The target is a PilZ domain-containing protein from an unclassified Butyrivibrio, possibly just one domain of it. The site consists of several strands and an adjoining loop.

Target sequence: MNITALAQGTELTVSTLIDNMPVNIKTKAISVMDDSLLVGPLKYHGQPIPAATQATAIAKMPSGISINFHLESVIPYENWNDTYYLLKGTEAISDADNQRKAERYVINALSKAVINHVTTTSAIIYDISIRGLSLLLGKSATAKAGDTIRLTFKPAGYTKAFEMNLTVVRNFKIGTYDAVGCKMRGIDSQLMTYILSVKKQKDEIKRAQSLSMVTVHDESAQDESNAVVQ

Starting nanobody sequence: DVQLVESGGGLVQPGGSLRLSCAASGFTFSKAGLGWFRQAPGKEREFIGSILAIGNPTFYAVSEKGRFTISRDNSKNTLYLQMNSLRPEDTAVYYCAAKIRRTPTDYTKYWGQGTLVTVSS

In silico complex, binder last:
Amino acid sequence: MNITALAQGTELTVSTLIDNMPVNIKTKAISVMDDSLLVGPLKYHGQPIPAATQATAIAKMPSGISINFHLESVIPYENWNDTYYLLKGTEAISDADNQRKAERYVINALSKAVINHVTTTSAIIYDISIRGLSLLLGKSATAKAGDTIRLTFKPAGYTKAFEMNLTVVRNFKIGTYDAVGCKMRGIDSQLMTYILSVKKQKDEIKRAQSLSMVTVHDESAQDESNAVVQ
Amino acid sequence: DVQLVESGGGLVQPGGSLRLSCAASGFTFSKAGLGWFRQAPGKEREFIGSILAIGNPTFYAVSEKGRFTISRDNSKNTLYLQMNSLRPEDTAVYYCAAKIRRTPTDYTKYWGQGTLVTVSS
Repeated sequence: MNITALAQGTELTVSTLIDNMPVNIKTKAISVMDDSLLVGPLKYHGQPIPAATQATAIAKMPSGISINFHLESVIPYENWNDTYYLLKGTEAISDADNQRKAERYVINALSKAVINHVTTTSAIIYDISIRGLSLLLGKSATAKAGDTIRLTFKPAGYTKAFEMNLTVVRNFKIGTYDAVGCKMRGIDSQLMTYILSVKKQKDEIKRAQSLSMVTVHDESAQDESNAVVQ
Repeated sequence: DVQLVESGGGLVQPGGSLRLSCAASGFTFSKAGLGWFRQAPGKEREFIGSILAIGNPTFYAVSEKGRFTISRDNSKNTLYLQMNSLRPEDTAVYYCAAKIRRTPTDYTKYWGQGTLVTVSS
């Protein structure tokens, strides 16, 4: 589902990083402009937020169902009286897709693991997906299926760390290193935004290596029924 | 050569109504964001309201509370301001304005010369 399919007046919560701080900002859908959804102002400490190339949104549908979007762009649209925003994005992976094997991205990130609330060790996040990750544990640390891990990592350029709650599901090897496969016991929108940003970076590298052709998506305008925003 | 020419100003009694027009030329009118402003004597220019190009959503300053209505007629390249329940404090020079965009963030602003509205008995 493209974000431009949202009806006027739909409530949204946009989640993004500002000065490496995660923020959540409520807004409403106004109209569709080309391939973008125009939404109301997005402010942090009374100031319009900067443009972003990675964010998420949660739309609250009239049915009470929430739909998650990954946003590839959040662009200020200055109107005379205020700054409004253009959002480009598509529906994030649904709960049904979470039952399937999700694509993993190699990140090799340094982290801190607390195993079973007792053992603290350094760990390397080898790869990550929206469903789970693989850890290389520190030399003297062990974990087995059913163990819990509270994992903290701070990606380069971030001022605050992500915290994840994991369950170990298997032991295996990556090369000569002992590793544990973990599933996430939940994912928030800020962490999902980070993971999708890693996907975008990986896809750009693959495109550059293959001399890939640009894929053009169809853009449509649907705006015969416009409501006035006051 | 962008031109915005306001008309319809004049003297009106308190409680009266007036419709201002802004004739536009020199740009693709249907693609421009448009706005109305006013400047009372000794005061800074004040936003009244605006209308976007796509979808034609309108935005109003909170102080206007439904007394004013902005509309546009793309076939006549004309922006309108309908003002009702006029008060002496609405006395000002009224300006139309246009934002002509190449991208959502890259635009040029243009102003009309203004039309005087006087609300007095």

Numbering runs sequentially along each chain, not by an antibody scheme, and all substitutions are in the binder. The target's strands present Ile30, Met33, Leu38, Tyr77, Glu78, Asn79 and Tyr84, and its loop adds Trp80 and Asn81. All structures and outcomes here are computed, not measured.

## Mutant 1

Lys99 in the binder's CDR3 hydrogen-bonds to the backbone of target Glu78 and lies against target Trp80. What does K99R do?

It is predicted to bind worse. The mutant cannot be placed reliably, so contacts offer no explanation. The start remains the working design.

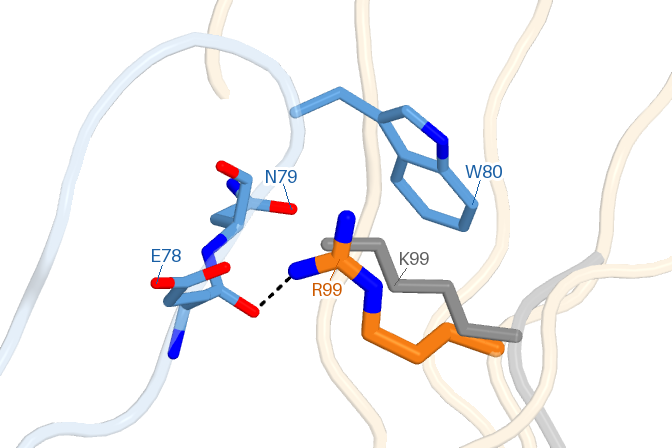
K99R near target Glu78, Asn79 and Trp80, with the old side chain gray, the new one orange and target residues blue. Only one of the repeated predictions is pictured each time, with dashes for its possible hydrogen bonds; the description keeps to bonds found in a majority of the models.

## Mutant 2

Thr58 in CDR2 makes no lasting contact with the target. Does T58I matter?

The score is about the same, and threonine stays. Isoleucine finds no steady partner either, although binder Leu52 loses contact with target Tyr77.

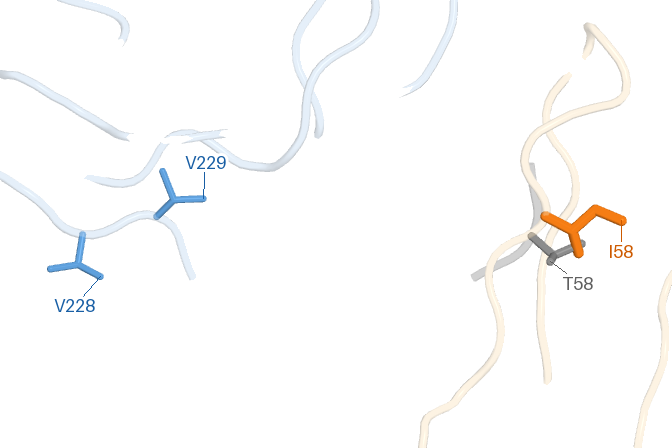
T58I with target Val228 and Val229.

## Mutant 3

Gly33 in CDR1 only grazes target Trp80. How does G33D fare?

It is computed to be favorable and enters the working design. Asp33 rests against target Tyr77 and hydrogen-bonds to it, probably supplying a polar partner where glycine has no side chain to offer.

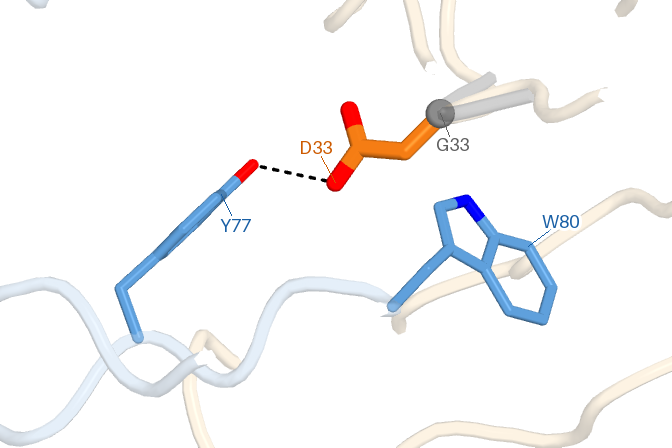
G33D with target Tyr77 and Trp80.

## Mutant 4

Arg101 in CDR3 lies against target Tyr77 and hydrogen-bonds to both it and the Glu78 backbone. What follows from R101F?

The mutant is disfavored by the calculation. Phenylalanine still meets Tyr77, but both hydrogen bonds go, the pose shifts, and binder Pro104 leaves that tyrosine. Packing alone apparently cannot replace arginine's hydrogen-bond donors.

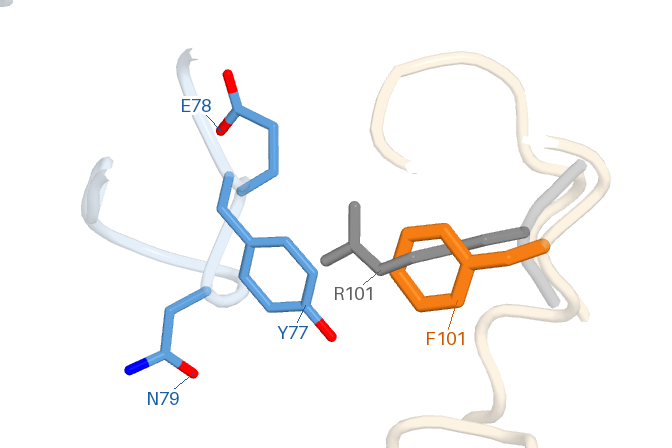
R101F with target Tyr77, Glu78 and Asn79.

## Mutant 5

Binder Asp33 touches and hydrogen-bonds to target Tyr77. What happens when D33E lengthens it by one carbon?

The result is inferior by the score. Glutamate keeps both interactions, but the binder moves and its Pro104 loses Tyr77. The shorter acid probably fits the spacing better.

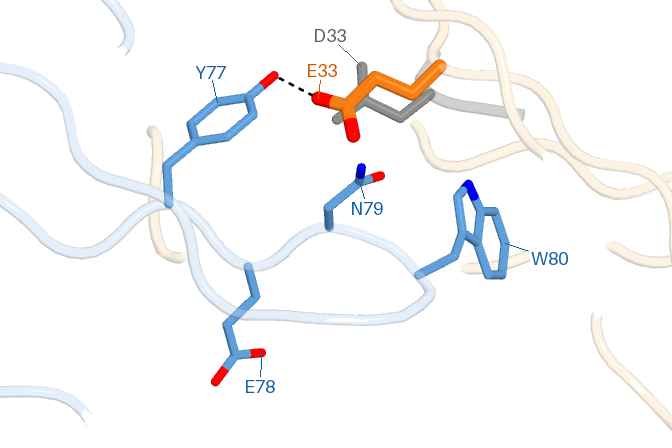
D33E with target Tyr77 through Trp80.

## Mutant 6

Tyr107 in CDR3 leans on target Glu78 and hydrogen-bonds to it. How does Y107R compare?

It is less likely to bind, by the model, despite offering a positive charge to an acid. No dependable pose emerges to show why.

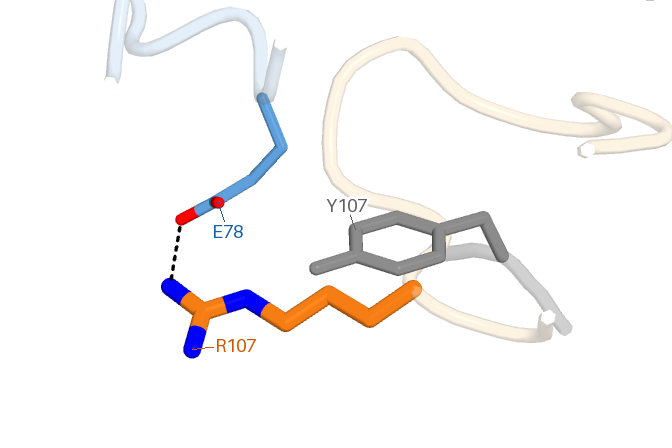
Y107R with target Glu78.

## Mutant 7

Leu52 in CDR2 contacts target Tyr77. In CDR3, Lys99 bonds to the target's Glu78 backbone, and both it and Lys109 touch target Trp80. What does L52M/K99R/K109A do?

This mutant is predicted to bind better and becomes the working design. In a shifted pose, Met52 reaches target Leu38, Tyr77, Asn79 and Tyr84. Arg99 keeps lysine's contacts, while Ala109 has no steady partner. Flexible methionine may fill the surface better, and removing Lys109 may help accommodate an arginine that was disfavored alone, but no single substitution can be credited.

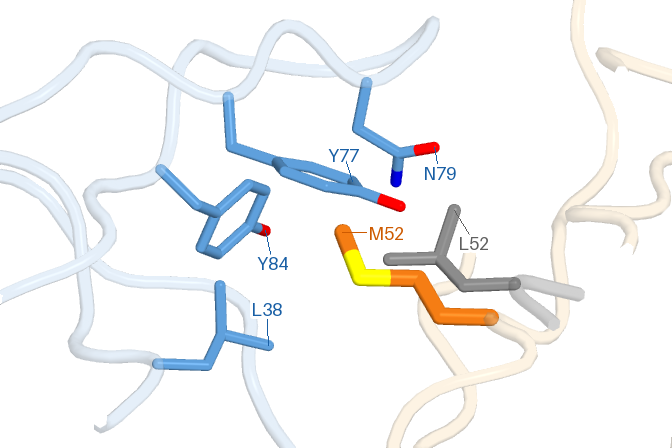
L52M with target Leu38, Tyr77, Asn79 and Tyr84.

## Mutant 8

Binder Arg99 now bonds to the target's Glu78 backbone and flanks its Trp80. What is the effect of R99M?

It is computed to be unfavorable. Methionine touches target Asn79 and Trp80 but cannot donate the backbone hydrogen bond. The pose shifts, and binder Ser50 loses its bond to Asn79. These polar losses likely outweigh the added packing, which includes binder Tyr107 against Glu78.

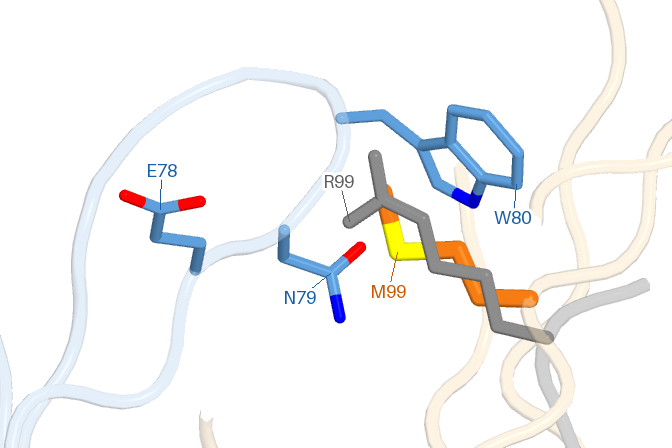
R99M with target Glu78, Asn79 and Trp80.

## Mutant 9

In CDR2, Ser50 bonds to target Asn79 and touches Trp80, while Phe59 covers target Ile30 and Tyr84. Binder Arg99 holds the Glu78 backbone and Trp80. How does S50L/F59D/R99Y fare?

It is strongly disfavored by the calculation and has no reliable placement. Replacing two hydrogen-bonding residues and a hydrophobic contact may remove too much at once, though their shares cannot be separated.

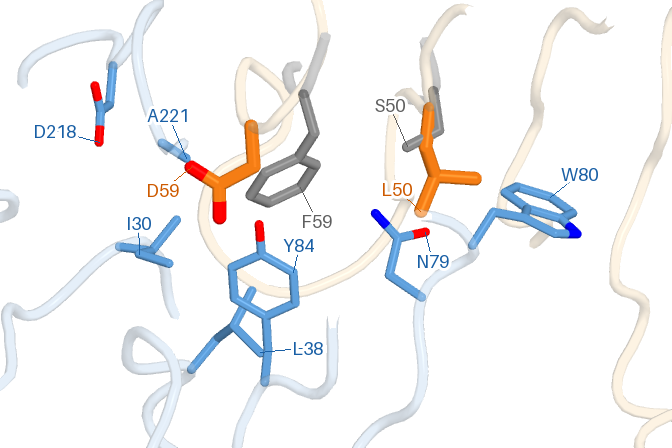
S50L/F59D laid onto the working design's pose, with target residues including Ile30, Asn79, Trp80 and Tyr84.

## Mutant 10

Ala109 in CDR3 has no persistent contact with the target. What comes of A109D?

It is predicted to bind far better and is carried forward. Asp109 sits against target Trp80 and hydrogen-bonds to it, and binder Tyr107 regains its packing against target Glu78. A carboxylate can accept a bond from the indole NH, which neither alanine's nor lysine's side chain can do, and this plausibly explains the gain.

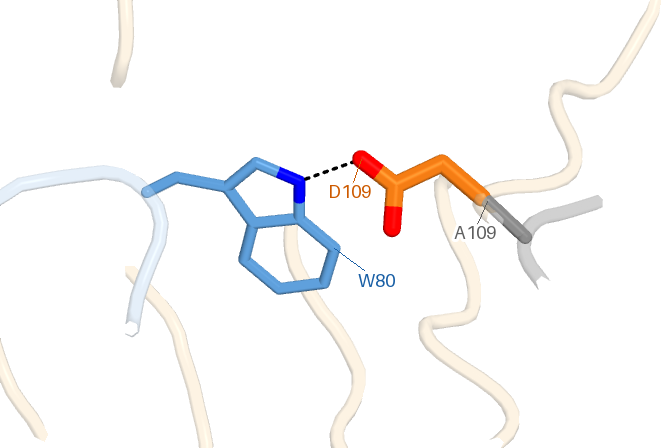
A109D with target Trp80.

## Mutant 11

Leu34 in CDR1 scarcely reaches target Trp80. Does L34F change anything?

The calculation finds little difference, so leucine remains. Phenylalanine's contact is just as marginal, suggesting that this side chain contributes little to the interface.

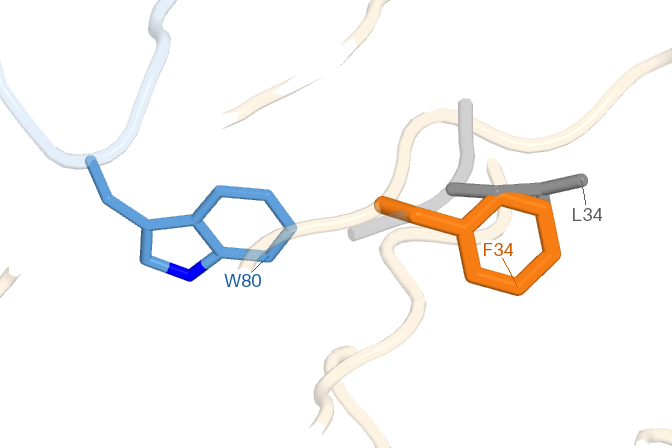
L34F with target Trp80.

## Mutant 12

Gly35 in CDR1 only brushes target Trp80. What does G35E do?

The mutant is far inferior by the score. Glutamate touches and hydrogen-bonds to Trp80, but binder Ala97 loses its contact there. The new side chain probably crowds the space the tryptophan occupies, or buries a charge at a cost one bond cannot repay.

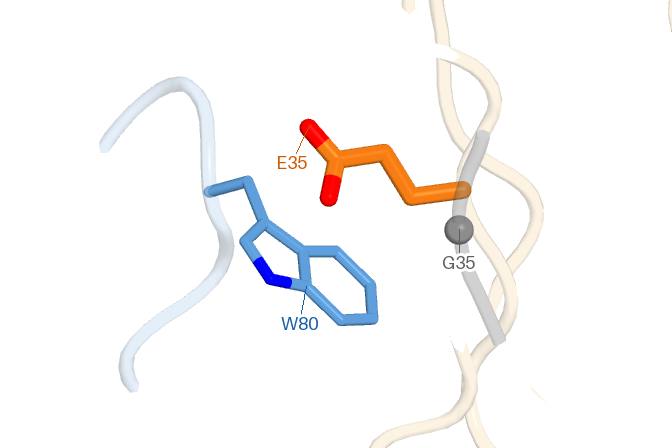
G35E with target Trp80.

## Mutant 13

Binder Asp33 bonds to target Tyr77, binder Leu34 skims Trp80, and binder Met52 spans Leu38, Tyr77, Asn79 and Tyr84. How does D33E/L34V/M52D compare?

It is far less likely to bind, by the model. All three new residues make only glancing contact. Target Tyr77 loses its bonds to binder position 33 and Arg101, while binder Ser50 loses its bond to Asn79 and Phe59 leaves Ile30. A short acid facing a largely hydrophobic patch is a plausible cause, though not an isolated one, and D33E is already unfavorable alone.

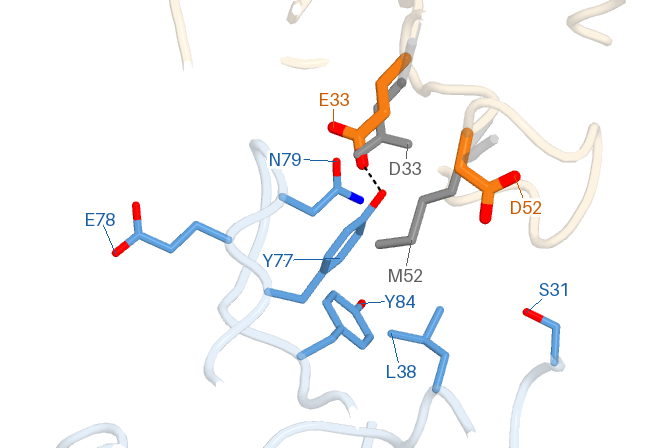
D33E/M52D with target residues including Leu38, Tyr77, Asn79 and Tyr84.

## Mutant 14

In CDR2, Pro57 meets target Ile30, and Phe59 meets target Ile30 and Tyr84. Binder Tyr107 bonds to target Glu78. What results from P57M/F59D/Y107R?

The combination is computed to be unfavorable, despite new contacts. Met57 touches Ile30 and Tyr84, Asp59 hydrogen-bonds to target Asn81 and Tyr84, and Arg107 forms a salt bridge with Glu78. Target Leu38 trades binder Met52 for Ile54, and binder Pro104 loses Tyr77. The new polar pairs may not repay the loss of two aromatic rings.

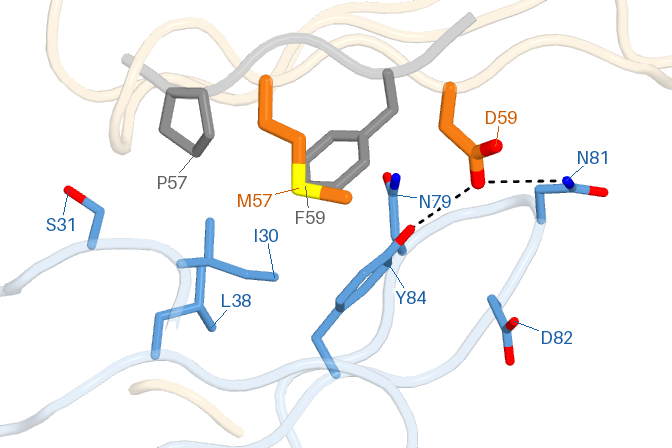
P57M/F59D with target residues including Ile30, Asn81 and Tyr84.

## Mutant 15

Ile54 in CDR2 rests on target Met33 and makes a backbone hydrogen bond to target Ser31. What about I54L?

It is predicted to bind about equally well, and isoleucine stays. Leucine keeps the Met33 contact without the hydrogen bond, which suggests that bond adds little.

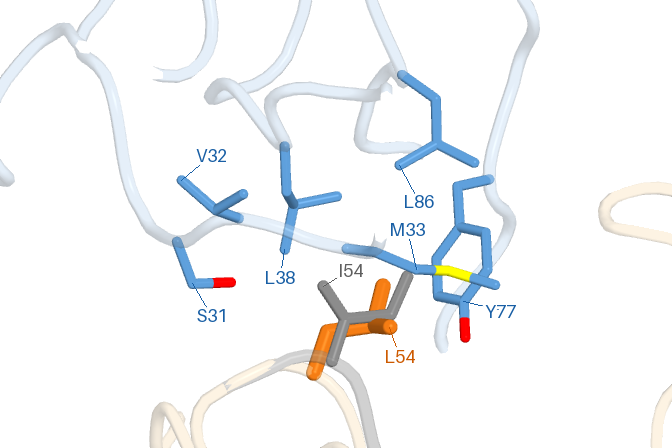
I54L with target residues including Ser31, Met33 and Leu38.

## What the target wants

The best design is mutant 10, which carries G33D/L52M/K99R/K109D relative to the start and is predicted to bind far better, with a confidently modelled interface.

Final sequence: DVQLVESGGGLVQPGGSLRLSCAASGFTFSKADLGWFRQAPGKEREFIGSIMAIGNPTFYAVSEKGRFTISRDNSKNTLYLQMNSLRPEDTAVYYCAARIRRTPTDYTDYWGQGTLVTVSS

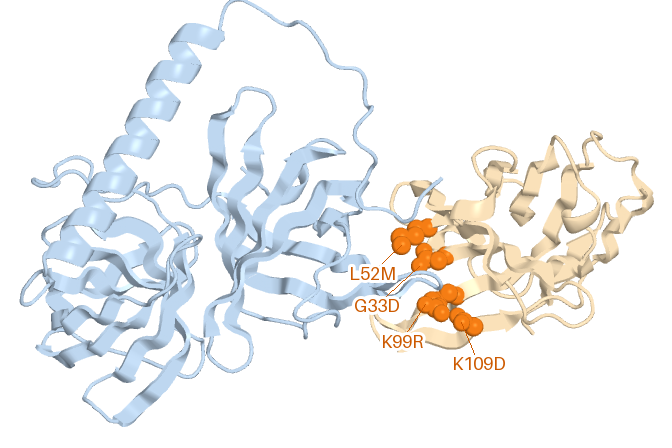
The final complex, with the target pale blue, the binder pale orange and side chains differing from the start as orange spheres.

The predictions favor enclosing target Trp80 with binder framework residues Phe37 and Phe47, along with Ser50, Ala97 and Arg99. Aspartate at 109 supplies a hydrogen-bond acceptor, and glycine at 35 appears to leave room for the ring.

Along target Tyr77 to Asn79, they favor well-spaced hydrogen bonds from the binder: a short acid at 33, serine at 50, long basic donors at 99 and 101, and tyrosine at 107. The neighboring strands suit hydrophobic CDR2 residues, namely Met52, isoleucine or leucine at 54, Pro57 and Phe59.

Binder positions 34 and 58 tolerate the single substitutions tried. The predictions argue against glutamate at 33 or 35, nonpolar replacements at 99 or 101, and, on the weaker evidence of combined substitutions, acids at 52 or 59.